Client: The target is a ChrR-like cupin domain-containing protein from Pseudomonadota.

Target sequence: MGFFKLAAAAAVSLTAATAAFADTGLMTKFDDIKWTPIEGTPMSLSILWGDRNTGPYAMYLKMPGGFEVPEHAHTYAYEGITIQGEWQHSFAGETKVLPVGSRVTQPGNAFHGDACVSEEDCVLFVFQSGKGDAIFHSE

Starting minibinder: MKPRLWILPYLEGKGVDPFLPSEVDSEEVRKRYKEFKKIVEENNGDFEKAIEEIEKLGLKFKKEQESERMVVYSFRDEDGNKYLLFDNKNLN

A model of the two together, with the target as the first chain:
């Protein structure tokens, strides 16, 4: 059920996303990345391509060292890769600390936890196939 | 210095976009959120003072989650709109 509905929603944007980054050559040194603060949070991001408001998109996400996101879910699945620092990810009863080069595939609509457990800030590459959001526990 | 406190408006049972919280609901919620966010930013690093300033508005906090590194509180405005306040205890 969910896969078919997600596929139908994604069909509108498929060629636009691939055409956008395929038509330009871009080289950016890590120290030259332009960070955009995420309003109301201590995090920052840098959009690599796409639009988080409508998806799909890819970004670098920066979390301060010692920062923890409460247990949360996203509507759409994501792929994540640790670019800097030590990312702690918790899902399905397991918790792992993920150094540079580590990969997470996180299902949509499934609660998980994240933290930056290094002193240095964590930077993650994140790809999400749909609109970005966060769902927190609340009653 | 890294901000310890952060705040988001929250739609119950639906996702929020923490990257675009001012566009989550209505212009009224967006305006109130900006007022609460200003209080939090002006008192960041002093959790008790930030709580005190919001409580002076007649609003009461409820604890939602807690871990070794973080606690989440919620409160409602006079129209029942919900907000989440996060305290990352290891920052600052």

Consultant: Every structure and binding outcome here is computed rather than measured.

Client: Binder Gln65, in a strand, rests on target His137, and loop residue Leu91 on target Pro42 and Phe67. Would Gln65→Arg with Leu91→Asn hurt the binder's grip?

Consultant: Yes, predicted binding weakens sharply, and no reliable pose emerges. Polar asparagine may suit those nonpolar rings poorly, though Arg65 could share the blame.

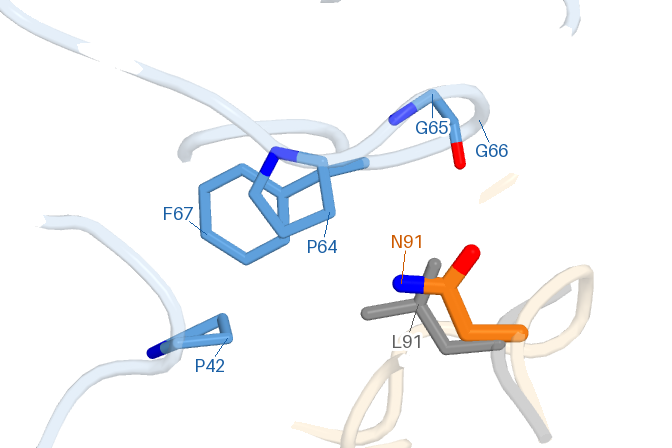
Leu91→Asn near Pro42 and Phe67, with the old side chain gray, the new one orange and target residues blue. Throughout, dashed lines are the polar contacts of just the one model drawn; only those that persist from model to model count as bonds in the text.

Client: Do Lys31→Arg, Tyr33→Leu and Ala50→Val improve binding? All are helix positions without lasting target contact.

Consultant: No, the prediction is roughly neutral. The new side chains also stay off the target, probably explaining the indifference.

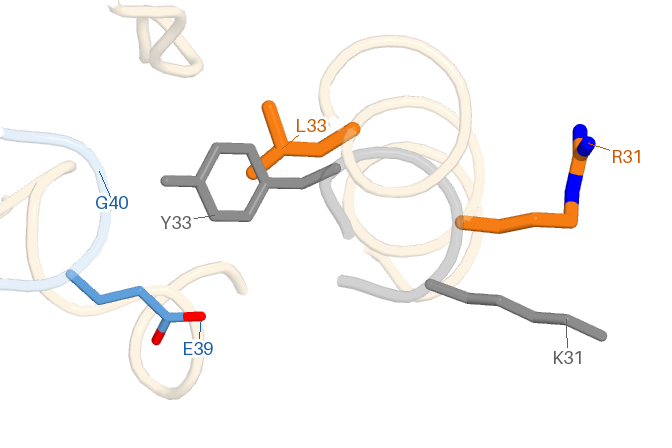
Tyr33→Leu and Lys31→Arg, with target Glu39 and Gly40.

Client: Binder Tyr33 is off the interface, Glu64 grazes target Ser138 and Glu139, and Asn88 lies against target Phe67 while hydrogen-bonding to Glu68's backbone. If Tyr33→Lys, Glu64→Pro and Asn88→Gln were the only differences, would binding remain the same?

Consultant: No, it is predicted to decrease, with the pose left uncertain. Proline lacks a backbone NH and may disrupt the strand at 64, but the three effects cannot be separated.

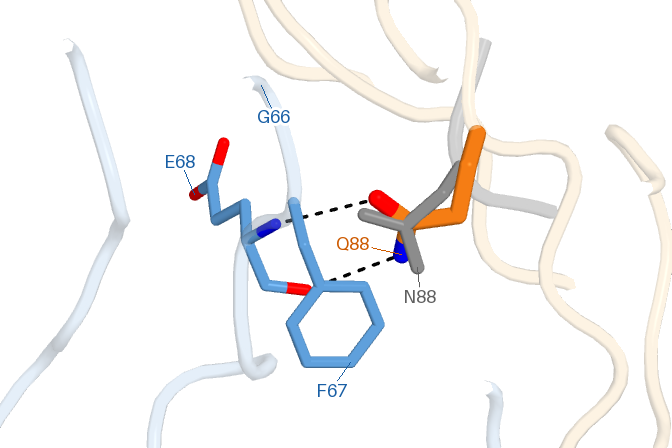
Asn88→Gln near target Phe67 and Glu68.

Client: Do Met70→Val and Asn88→Phe strengthen binding? Both are strand positions, with Met70 against target Glu68 and Pro70, and Asn88 against Phe67 and Glu68.

Consultant: No, modelled binding stays about the same. Val70 keeps both partners, while Phe88 gives up the hydrogen bond and meets target Pro42 and Phe67. Nonpolar contact may compensate for the lost bond.

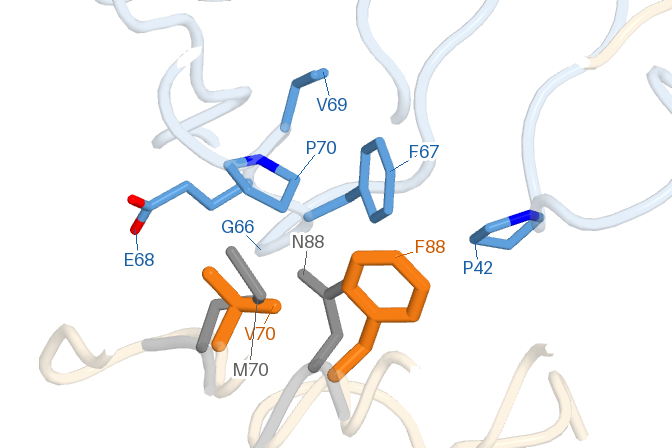
Asn88→Phe and Met70→Val beside target Pro42, Phe67, Glu68 and Pro70.

Client: Binder Pro3 touches target Pro42, Lys37 forms a salt bridge with target Glu39, and Ser67 hydrogen-bonds to target Glu68. Do Pro3→Ala, Lys37→Leu and Ser67→Thr reduce affinity?

Consultant: No, predicted affinity seems steady. Ala3 still reaches Pro42, and Thr67 preserves the hydroxyl and its bond. Leu37 lies against Glu39 and Gly40, while binder Lys34 takes over the salt bridge, perhaps cushioning the change.

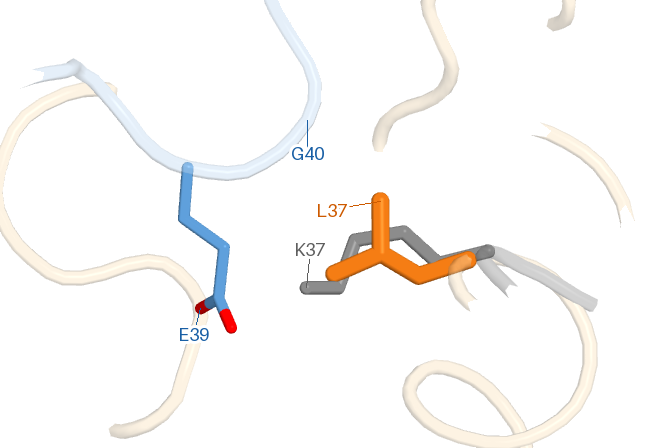
Lys37→Leu beside target Glu39 and Gly40.

Client: Would Lys37→Thr, Lys62→Gln and Arg69→Ala hurt the grip? Lys37 pairs with target Glu39, Lys62 brushes Glu139, and Arg69, in a loop, leans on Glu68.

Consultant: Yes, binding is expected to weaken, and the binder has no dependable placement. Removing three positive charges near target glutamates plausibly costs attraction.

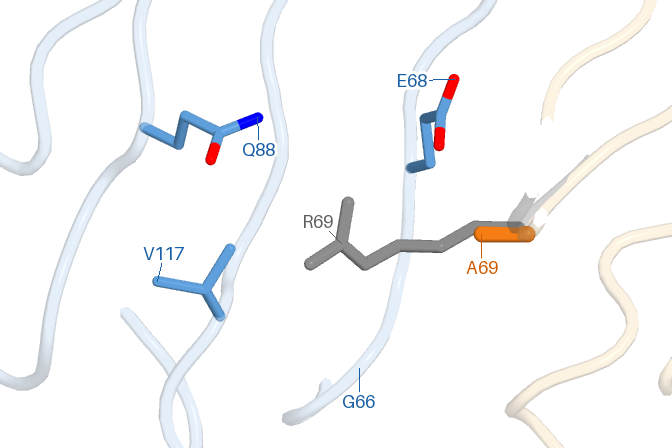
Arg69→Ala near target Glu68, Gln88 and Val117.

Client: On the binder's strands, Leu8 contacts target Phe136 and Lys82 hydrogen-bonds to target Ser138, while terminal Asn92 has no regular partner. Do Leu8→Ile, Lys82→Arg and Asn92→Gln improve binding?

Consultant: Yes, predicted binding improves, and this mutant becomes the current lead. Ile8 keeps Phe136, and Gln92 stays free. Arg82 hydrogen-bonds to target His137's backbone and forms a salt bridge with Glu139. Its longer reach and forked charged tip may help, although no substitution is isolated.

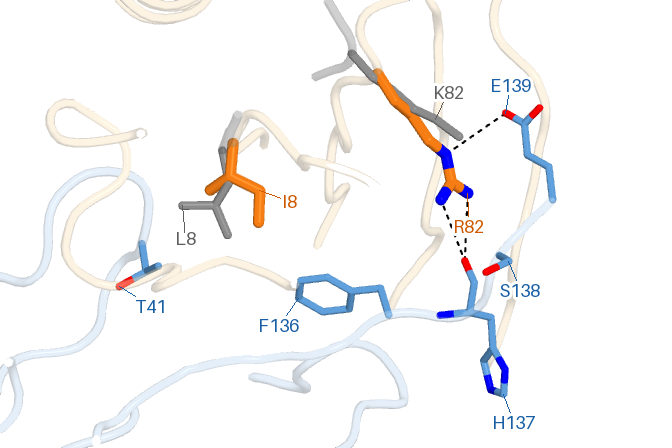
Lys82→Arg and Leu8→Ile along target Phe136, His137, Ser138 and Glu139.

Client: Binder loop residue Gly15 skims target Ala134 and Ile135, and Ala50 makes no contact. If Gly15→Ala and Ala50→Val were the only differences from the current lead, would binding remain the same?

Consultant: No, the computed drop is large. Ala15 only grazes Ala134 through Phe136, Val50 stays away, and binder Val16 loses its backbone hydrogen bond to Ala134 and its contact with Phe136. The loop may have shifted, but why is unclear, since Val50 was tolerated earlier.

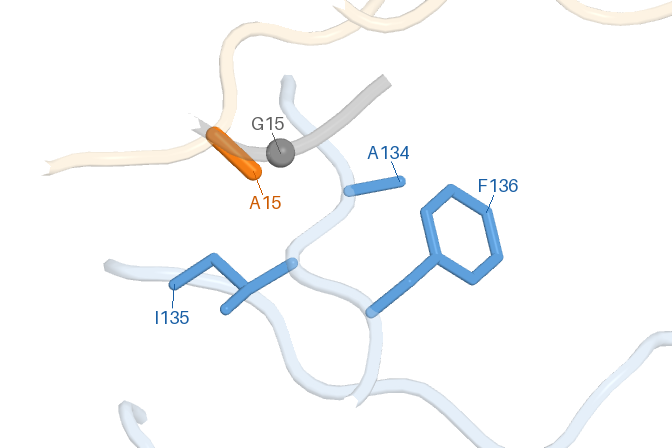
Gly15→Ala beside target Ala134, Ile135 and Phe136.

Client: Does Gly15→Ala strengthen binding when paired with Glu42→Lys, at a binder helix position away from the target?

Consultant: No, predicted binding stays about the same. Ala15 now settles against target Asp133 and Ile135, Val16 retains its hydrogen bond, and Lys42 finds no partner. Alanine can apparently fit here, so it alone is unlikely to explain the previous drop.

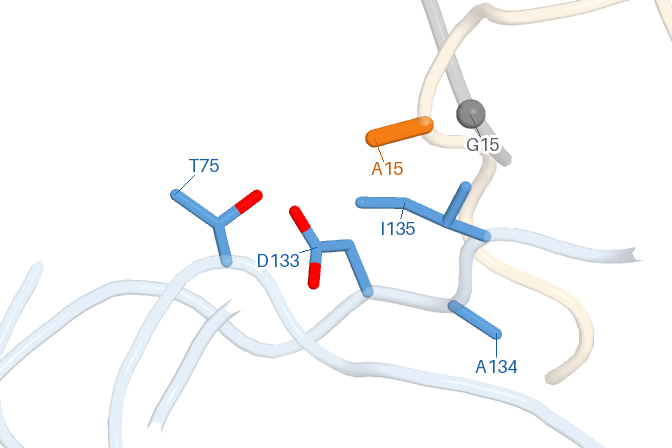
Gly15→Ala beside target Asp133, Ala134 and Ile135.

Client: Binder loop residue Leu20 just reaches target Asn53, and Tyr33 now brushes target Glu39. Do Leu20→Phe and Tyr33→Leu reduce affinity?

Consultant: Yes, modelled affinity seems to decrease. Phe20 merely skirts target Leu45, Arg52 and Asn53, Leu33 makes no contact, and binder Val16 and Pro18 lose contacts. Since Leu33 was tolerated earlier, the bulky ring may be unsettling the loop.

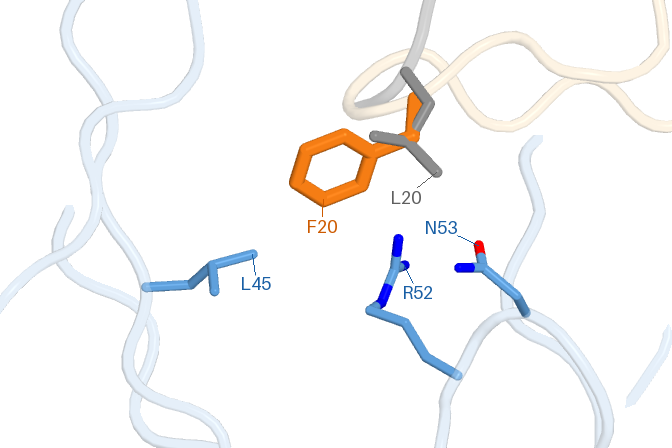
Leu20→Phe near target Leu45, Arg52 and Asn53.

Client: Would Arg69→Tyr and Leu91→Met hurt the grip? In the current lead, Arg69 forms a salt bridge with target Glu68, and Leu91 rests on Pro42 and Phe67.

Consultant: Yes, the predicted loss is severe. Tyr69 touches Glu68 but cannot pair charges with it. Met91 keeps both partners and adds target Pro64 and Gly66, so a wider footprint is no guarantee. The missing charge or methionine's flexibility could be responsible.

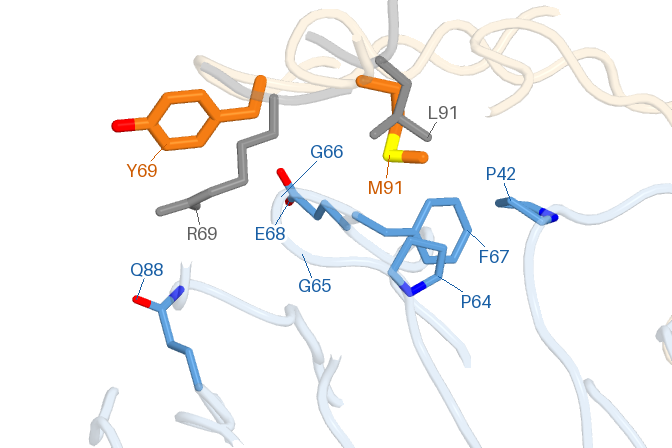
Leu91→Met and Arg69→Tyr near target Pro42, Pro64, Phe67 and Glu68.

Client: Binder loop residue Asp17 makes a salt bridge with target Arg52, and Leu91 covers Pro42 and Phe67. Do Asp17→Asn and Leu91→Gln improve binding?

Consultant: No, predicted binding gets much worse. Asn17 hydrogen-bonds to Arg52 and Asn53, and Gln91 to target Gly66's backbone, leaving the rings. These bonds seem poor replacements for a charge pair and nonpolar packing.

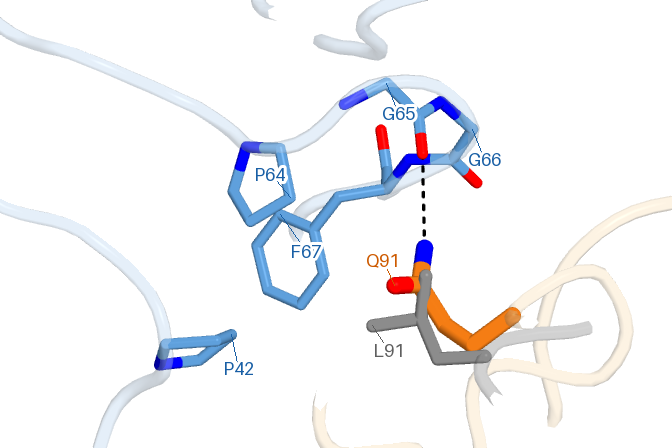
Leu91→Gln near target Pro42, Gly66 and Phe67.

Client: Binder Lys2 touches target Pro64 and pairs with Asp121, while strand residue Val72 contacts target Pro70. If Lys2→Tyr and Val72→Phe were the only differences, would binding remain the same?

Consultant: Yes, it is expected to hold. Each aromatic ring keeps its proline partner. Both the Asp121 salt bridge and binder Arg82's bridge to Glu139 disappear, suggesting neither is essential.

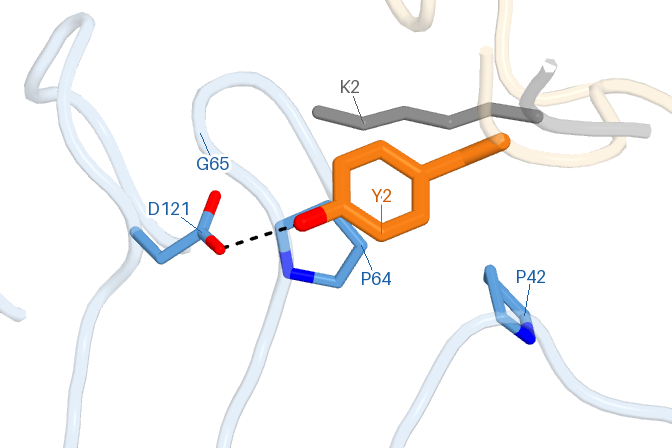
Lys2→Tyr near target Pro64 and Asp121.

Client: Do Asp17→Phe and Arg82→Ala strengthen binding? Asp17 pairs with target Arg52, and Arg82 engages His137 and Glu139.

Consultant: No, computed binding gets weaker. Phe17 scarcely reaches target Ala134, Ala82 loses contact, and binder Val16's backbone bond disappears. Asp17's charge may help anchor that loop, though Arg82's removal could also matter.

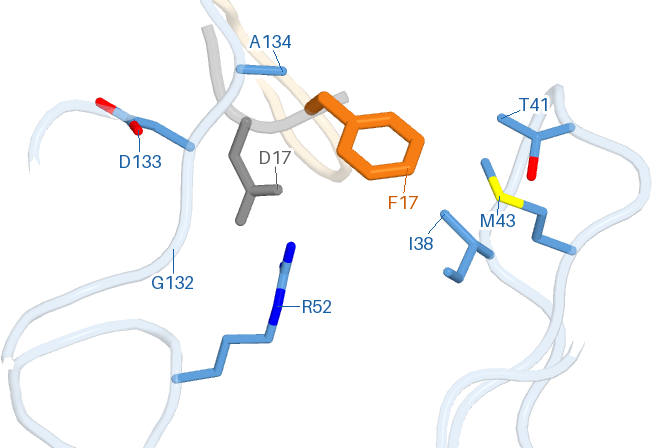
Asp17→Phe near target Arg52, Asp133 and Ala134.

Client: Binder loop residue Phe19 nestles among target Ile38, Leu45, Arg52, Met59 and Leu61. On the strands, Arg76 pairs with target Glu139 and Leu84 touches Phe136. Do Phe19→Tyr, Arg76→Asn and Leu84→Val reduce affinity?

Consultant: Yes, predicted affinity falls steeply. Tyr19 touches only Ile38 and Met43, while Asn76 and Val84 lose the target. The largely hydrophobic pocket probably disfavors a hydroxyl, and valine may be too short for Phe136, but their shares are unknown.

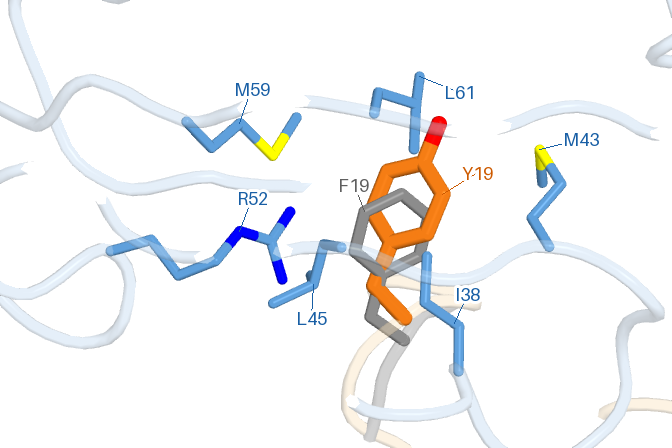
Phe19→Tyr among target Ile38, Met43, Leu45, Met59 and Leu61.

Client: Would Gly15→Ala with Phe86→Ile hurt the grip? Gly15 skims target Ala134 and Ile135, and strand residue Phe86 contacts target Pro70 and Phe136.

Consultant: No, predicted binding improves greatly, making this the current lead. Ala15 rests on Asp133 and Ile135, and Ile86 keeps only Pro70. Ala15 made the same contacts in a neutral mutant, which points toward Ile86 or the combination. A smaller, strand-favoring side chain may seat better, though the contacts alone don't explain the gain.

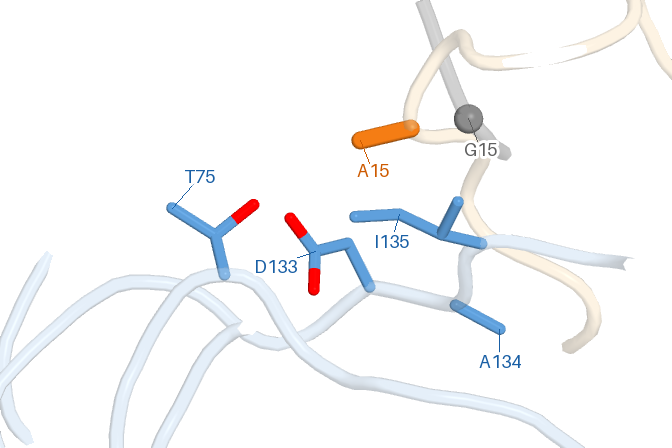
Gly15→Ala beside target Asp133, Ala134 and Ile135.

Client: Which design is best overall?

Consultant: That one, with predicted binding far above the start and a confidently modelled interface. It carries Leu8→Ile, Gly15→Ala, Lys82→Arg, Phe86→Ile and Asn92→Gln.

Final sequence: MKPRLWIIPYLEGKAVDPFLPSEVDSEEVRKRYKEFKKIVEENNGDFEKAIEEIEKLGLKFKKEQESERMVVYSFRDEDGNRYLLIDNKNLQ

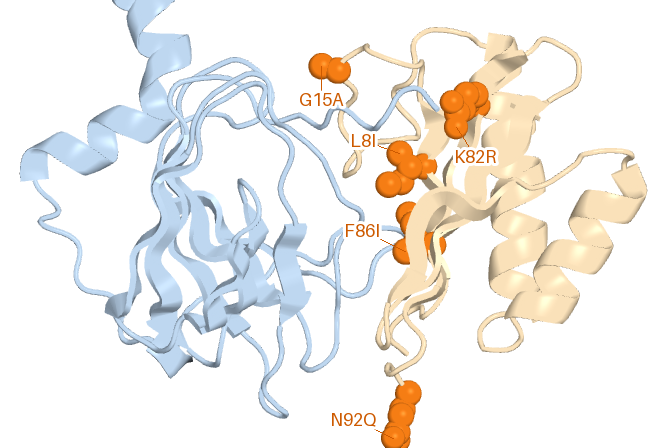
The final complex, with the target pale blue, the binder pale orange and side chains that differ from the start as orange spheres.

Client: What does this target want from a binder?

Consultant: The predictions favor nonpolar packing at several patches. Binder Phe19 fills the pocket around target Ile38, Met43, Leu45 and Leu61. Ile8, Tyr10, Val16 and Leu84 surround target Phe136. Met70, Val72 and Ile86 cover target Pro70, while Trp6 and Leu91 meet target Phe67.

Around these, they favor an acid at binder position 17 for target Arg52, arginine at 69 and a hydroxyl at 67 for target Glu68, and a loop that preserves Val16's backbone bond to target Ala134. Binder positions 2, 3, 70, 72 and 88 tolerate some variation.

They argue against replacing Leu91, Asp17 or Arg69, adding a hydroxyl at 19 or bulk at 20, shortening Leu84, putting proline in a strand, or stripping several positive charges near the target's glutamates. Each warning comes from combined substitutions, so individual blame remains an inference.